User: How can a nanobody grip a surface of helices and loops where greasy and aromatic side chains sit among acidic and polar ones? The target is a bacterial transposase IS200-like domain-containing protein.

Target sequence: MPRRKRYLIANMPYHVVQRGHNRNNCFYDDIDKACYLSILETHLPAFKIQLHAFVLMSNHVHLLMTAQQNGAISRLMQNLGRDYVHYFNKRYNRVGTLWDGRFKDSLVDTDQYFLTCQRYIELNPVRAKMVDQPADYHWSSYHANARGINISVVTPHSVYINLADTIGQRVANYRALFEHDVCADDLMSIRRAINHNYPLASESFITSISNKYDIDFGRCHKGRPEKGQSE

Starting nanobody: QVQLQESGGGLVQAGGSLRLSCAASGTLSSILAVGWYRQAPGKQREWVAGITWPGSTFYADFVKGRFTISRDNAKNTVFLQMNSLKPEDTAVYYCNRVNPRNREADGPWGKGTQVTVSS

Folding the sequences together gives this model.
Amino acid sequence: MPRRKRYLIANMPYHVVQRGHNRNNCFYDDIDKACYLSILETHLPAFKIQLHAFVLMSNHVHLLMTAQQNGAISRLMQNLGRDYVHYFNKRYNRVGTLWDGRFKDSLVDTDQYFLTCQRYIELNPVRAKMVDQPADYHWSSYHANARGINISVVTPHSVYINLADTIGQRVANYRALFEHDVCADDLMSIRRAINHNYPLASESFITSISNKYDIDFGRCHKGRPEKGQSE
Amino acid sequence: QVQLQESGGGLVQAGGSLRLSCAASGTLSSILAVGWYRQAPGKQREWVAGITWPGSTFYADFVKGRFTISRDNAKNTVFLQMNSLKPEDTAVYYCNRVNPRNREADGPWGKGTQVTVSS
């Protein structure tokens, strides 16, 4: 059977998730996480990709990215994943795979879902009950986007930039959005989209993109979400 | 590129203490990891300690709790507190951007700061 084609469209933001094999940890300590970000810092400009948000969880990662060229996100994830596995196996005297197959991806409708998806990523440690507040988890883009800390790998998206004219007010306006959790409907939509490699968008947006780029996204099932796959 | 400048070295008796400073010319928090290296006469430069941008620290085995690395983002400065100094700690000390993957320095070297520990 032919491999299902990925539709990693240039200049559109994508939510990307990569999990550890058999739900095993892909990071044991802060040095592992720093190494992952260092490798990412090398590859982002090499593939002309902007990273807008991230979180490094013990057994998986979330990235929110926009590339200048079609398919560049897949090439970045392949190189990043390979280089990190080489480091991890060497440090922990392991052989074999670290990642659970190919990464998941979801095209994000910029106008409707971008800030919600960015918040979803940065709230992951709170949803996972690792911390009470997103500021208490060090390995996320929350510190850049909600606290104004310069993190080299984070490039603001125009939707985030348009929250305000000054950096200080922009940070404050974004942080204010965290006074409310991501609502249950949005959580369901984000989880369903990423689990099925399906756009996080309205049906009219999906139809428009499908027609414009001659893409068949298939269908996203509206059934009960599979347990444990969206976190 | 952010420039890093070392200071705080000097002459001290064995068992004494020194605090080294690494001042950044730009935003320190933009660097994933900053650390200290040292080079004794006739020896290769070696990594001593590092600190990640959120503040997690890591040390070479020979440090054995004697040195403490810290950072002050408001002052754009990384510090190395060196206690229980030994003559073997005599070296020129440098700060640099640390590649967490392999502990190698990623940036240009400064002049360093001389630490001399007399017996």

Expert: It has to cover nonpolar patches without leaving buried polar groups short of partners. Every structure here is a computed model, and every binding outcome is a prediction drawn from those models. Numbering runs sequentially along each chain, with no antibody scheme, and the baseline is the best design so far.

User: What happens with serine 30 to valine in CDR1 and phenylalanine 58 to tryptophan in CDR2?

Expert: The pair scores above the start and becomes the baseline. Ser30 only grazes the target's Asn150 and Ser152, whereas valine rests against Asn150. Tryptophan keeps phenylalanine's contact with target Ile31, offering a broader ring. Added nonpolar contact may explain the gain, but neither mutation is tested alone.

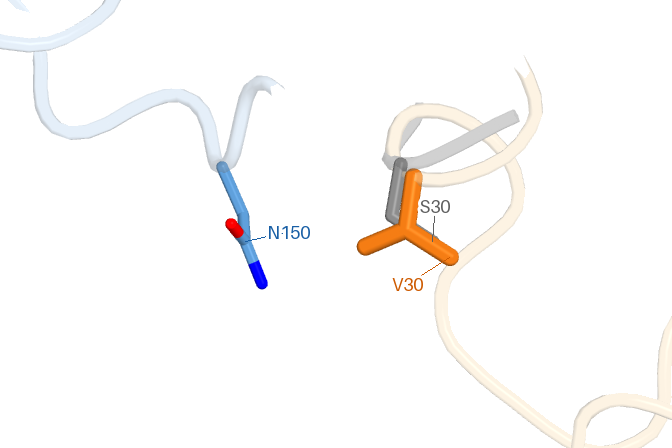
Serine 30 to valine beside Asn150, with the old side chain gray, the new one orange and target residues blue. Only one of the repeated predictions is pictured each time, with dashes for its possible hydrogen bonds; only those that persist from model to model count as bonds in the text.

User: And serine 56 to tyrosine with tryptophan 58 to tyrosine, both in CDR2?

Expert: They score far below the baseline, which stays. Both tyrosines touch the target's Ile31, and Tyr56 lies against its Asp30, but serine's hydrogen bond to that acid is gone. That loss could be responsible, as could the smaller ring at 58.

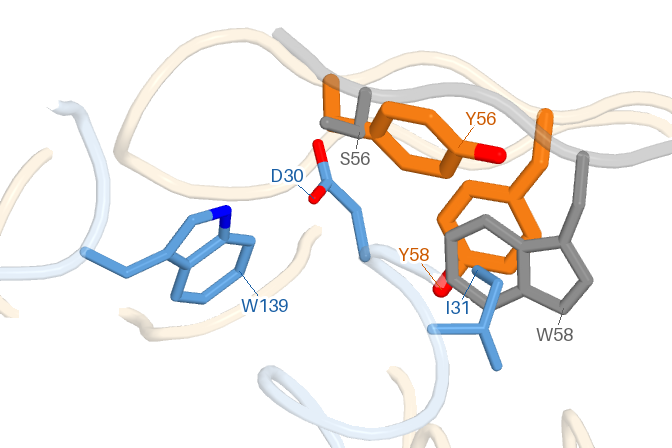
Serine 56 to tyrosine and tryptophan 58 to tyrosine, near target Asp30, Ile31 and Trp139.

User: What about leucine 32 to histidine in CDR1 with threonine 52 to glutamine in CDR2?

Expert: This step is expected to hurt and is dropped. Histidine hydrogen-bonds to target Glu41 but gives up leucine's contacts with Leu37 and Ser38. Glutamine leaves target Trp139 for Ala34. The new polar bonds apparently do not repay the lost packing.

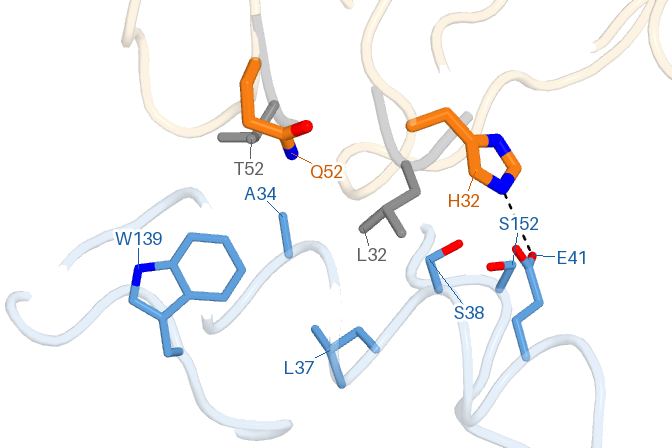
Leucine 32 to histidine and threonine 52 to glutamine, with target Ala34, Leu37, Ser38, Glu41 and Trp139.

User: How do tryptophan 53 to tyrosine and proline 54 to valine fare in CDR2?

Expert: The predicted effect is positive, and both enter the baseline. Tyrosine keeps the contact with target Ile151 and trades His143 for Leu37, a hydrophobic partner for its ring. Valine, like proline, sits against the target's His138 and Trp139. Binder Leu32 also regains a contact with target Glu41. The loop may seat better, though the credit cannot be divided.

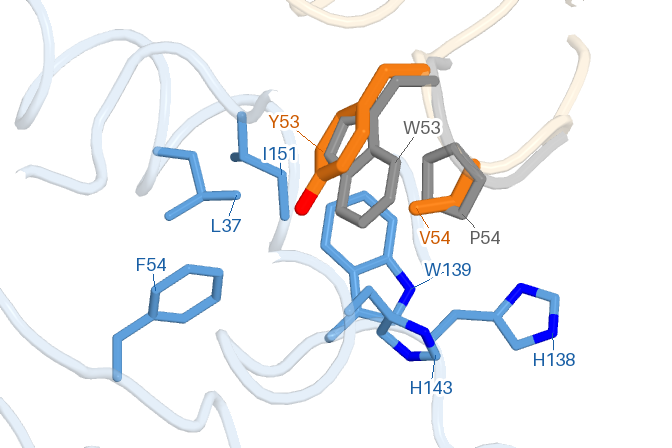
Tryptophan 53 to tyrosine and proline 54 to valine, among target Leu37, His138, Trp139, His143 and Ile151.

User: Suppose the step is valine 30 to arginine with valine 54 to leucine?

Expert: It is greatly inferior by the score, so both valines remain. Arginine adds a hydrogen bond to target Asn150, while leucine holds His138 but loses Trp139. The longer leucine may fit poorly, or arginine may cost too much to immobilize and strip of water.

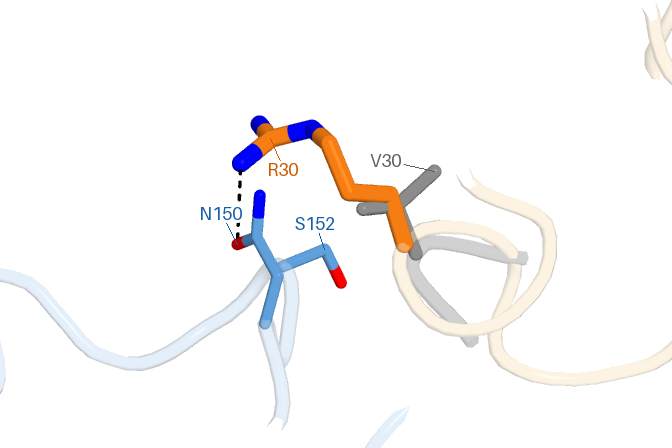
Valine 30 to arginine, near target Asn150 and Ser152.

User: What of leucine 32 to valine, with arginine 101 to lysine in CDR3?

Expert: These score well below the baseline and are discarded. Valine keeps the target's Leu37 and Ser38 and picks up Ala34, but no longer reaches Glu41. Lysine touches target Cys35 and Tyr87 just as arginine does. Shorter reach at 32 or loss of arginine's flat guanidinium group might matter, but the contacts hardly explain so large a drop.

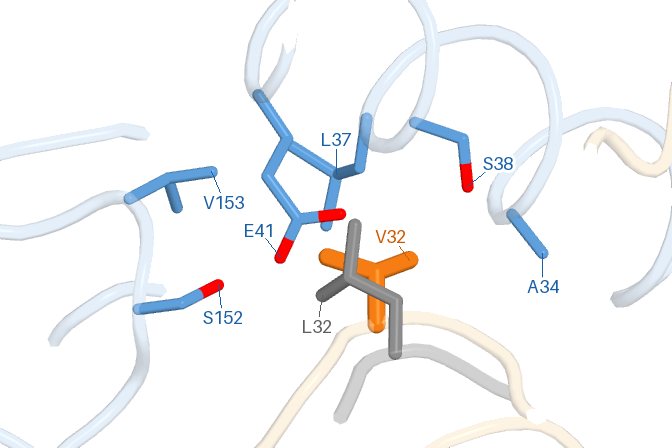
Leucine 32 to valine, beside target Ala34, Leu37, Ser38 and Glu41.

User: And leucine 32 to threonine, with asparagine 99 to threonine in CDR3?

Expert: The predicted effect is strongly negative, and the baseline holds. The complex cannot be modelled reliably, so the new contacts are unknown. Leu32 lies against the target's Leu37, Ser38 and Glu41, while Asn99 only brushes Ser38. That makes the smaller, more polar residue at 32 a suspect, without proving it.

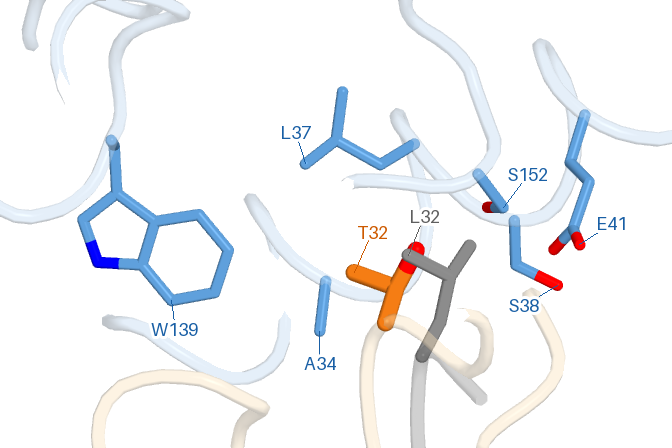
Leucine 32 to threonine in an uncertain model, with target Ala34, Leu37, Ser38 and Glu41.

User: What does arginine 101 to tyrosine do alone?

Expert: It is expected to hurt badly, so arginine stays. Tyrosine keeps the contact with target Tyr87 but loses Cys35. A rigid ring probably cannot span both as the long, flexible arginine does, and it also removes the positive charge.

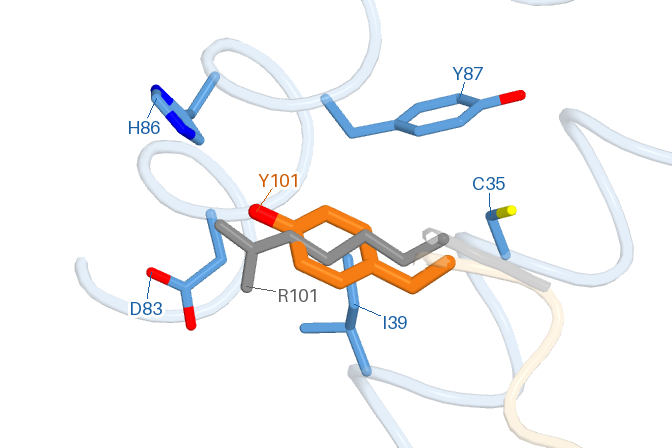
Arginine 101 to tyrosine, among target Cys35, Ile39, Asp83, His86 and Tyr87.

User: And valine 54 to phenylalanine?

Expert: Phenylalanine scores far below valine and is not kept. It retains target His138 but swaps Trp139 for His143. Elsewhere, binder Tyr53 loses target Leu37, and binder Leu32 loses target Glu41. The ring seems too bulky, shifting its neighbors, and leucine's loss of Trp139 fits that reading.

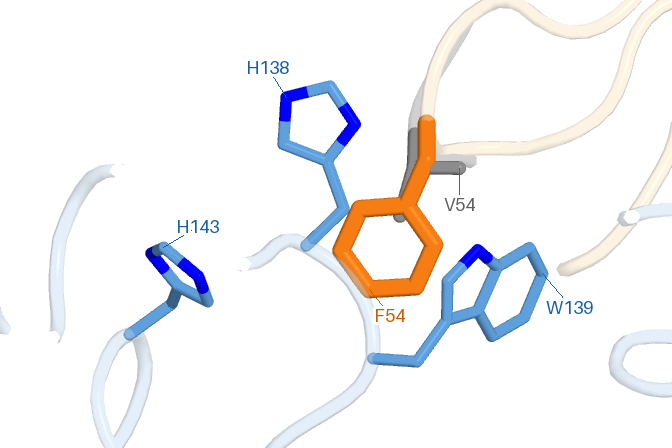
Valine 54 to phenylalanine, with target His138, Trp139 and His143.

User: How about serine 29 to alanine in CDR1 with serine 56 to tyrosine?

Expert: By the score this is much inferior, and both serines stay. In the baseline, Ser29 hydrogen-bonds to the backbone of target Asn150, and Ser56 to target Asp30. The variant has no dependable binding geometry to compare. Disrupting two small polar anchors is a plausible cause.

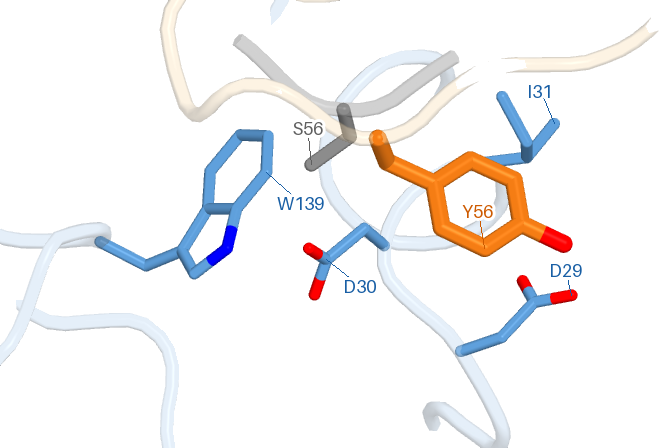
Serine 56 to tyrosine in an uncertain model, near target Asp29, Asp30, Ile31 and Trp139.

User: What comes of leucine 32 to isoleucine?

Expert: It is superior by the score and joins the baseline. Isoleucine keeps the target's Leu37, Ser38 and Glu41 and adds Ala34. Branching nearer the backbone seems to fill this stretch of helix more fully, while retaining the reach that valine lacks.

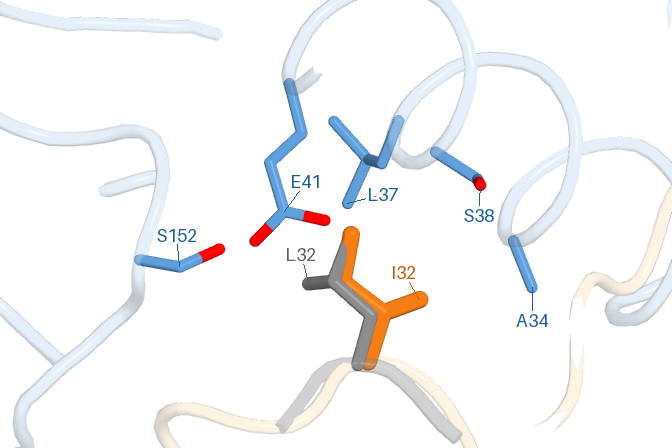
Leucine 32 to isoleucine, against target Ala34, Leu37, Ser38 and Glu41.

User: What about arginine 97 to lysine and proline 100 to asparagine, both in CDR3?

Expert: Together they are expected to hurt severely, and neither is carried forward. Arginine's salt bridge to target Glu41 dwindles to a faint touch with lysine. Proline nestles against the target's Ala34, Cys35 and Ser38, whereas asparagine meets only Ile39. CDR1 contacts shift too. Either the lost ion pair or the loss of proline's compact, rigid ring could unsettle the fit.

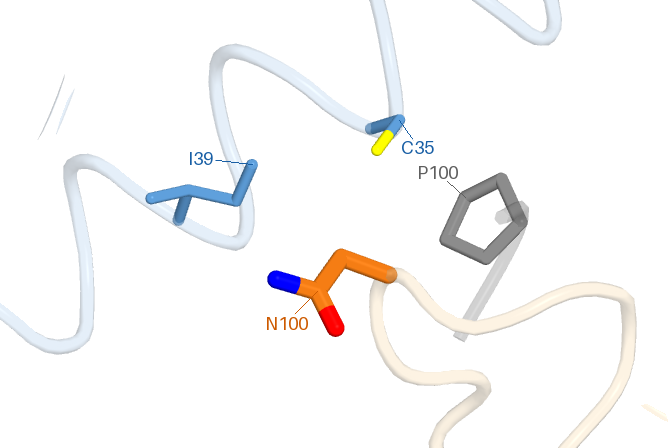
Proline 100 to asparagine near target Cys35 and Ile39, with the old binder laid onto the new pose.

User: And isoleucine 32 to leucine with serine 56 to threonine?

Expert: The pair scores below the baseline and is set aside. Leucine gives up target Ala34, while threonine preserves the hydrogen bond to target Asp30. Undoing the isoleucine gain could account for the decline, so threonine's own effect is unclear.

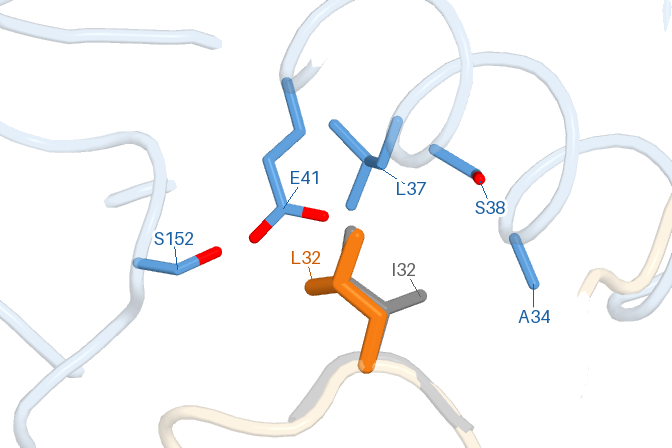
Isoleucine 32 to leucine, beside target Ala34, Leu37, Ser38 and Glu41.

User: How does serine 29 to aspartate with valine 54 to asparagine turn out?

Expert: The predicted effect is negative, leaving the baseline unchanged. Aspartate touches the target's Ile149 and Asn150 but loses serine's backbone hydrogen bond. Asparagine keeps target His138 and Trp139 and bonds to the His138 backbone, yet binder Tyr53 slips off Trp139. Shedding water from these polar groups may cost more than they return.

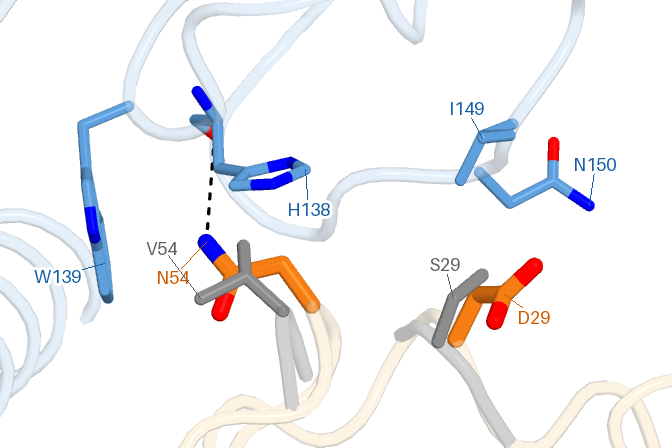
Serine 29 to aspartate and valine 54 to asparagine, with target His138, Trp139, Ile149 and Asn150.

User: And tyrosine 53 to arginine?

Expert: It scores far below the baseline and is rejected. Tyrosine lies against the target's Leu37, Trp139 and Ile151, while arginine merely skims His138, Trp139 and Ile151. Binder Ser29 also loses its backbone hydrogen bond, and a new salt bridge from binder Arg101 to target Asp83 does not compensate. This hydrophobic patch appears to suit a ring better than a charge.

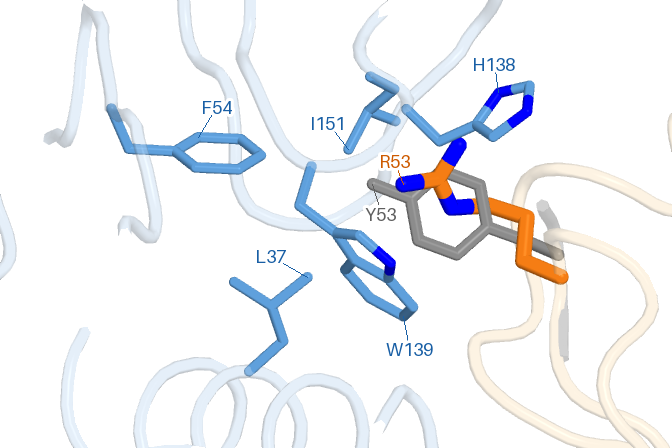
Tyrosine 53 to arginine, among target Leu37, Phe54, His138, Trp139 and Ile151.

User: Which design is best overall?

Expert: The one carrying Val30, Ile32, Tyr53, Val54 and Trp58. It scores far above the start, and its interface is predicted with confidence.

Final nanobody: QVQLQESGGGLVQAGGSLRLSCAASGTLSVIIAVGWYRQAPGKQREWVAGITYVGSTWYADFVKGRFTISRDNAKNTVFLQMNSLKPEDTAVYYCNRVNPRNREADGPWGKGTQVTVSS

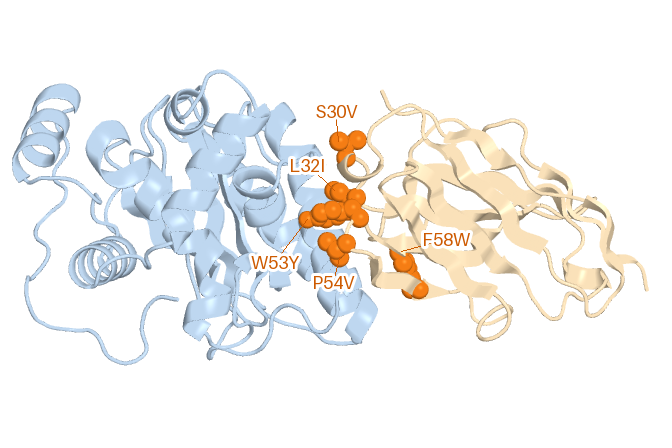
The whole final complex, target pale blue and binder pale orange, with side chains that differ from the start as orange spheres.

User: So what does this target want from a binder?

Expert: The predictions favor closely fitted nonpolar side chains with a few polar anchors. On the target helix from Ala34 to Glu41, they favor binder Ile32, the compact Pro100, and Arg97 paired with Glu41. Binder Arg101 spans the target's Cys35, Ile39 and Tyr87.

Around target Trp139, they favor binder Thr52, an aromatic Tyr53 that also reaches Leu37 and Ile151, and a small Val54 that also meets His138. At the edges, binder Val30 and Trp58 cover target Asn150 and Ile31 respectively, while binder Ser29 and Ser56 hydrogen-bond to the Asn150 backbone and Asp30. Many of these preferences rest on paired mutations and are tentative.

The clearest things to avoid in the binder are arginine at 53 and a bulky ring at 54 or 101. Paired steps also caution against smaller or polar residues at 32, tyrosine at 56, lysine for either interface arginine, and trading snug packing for an extra hydrogen bond.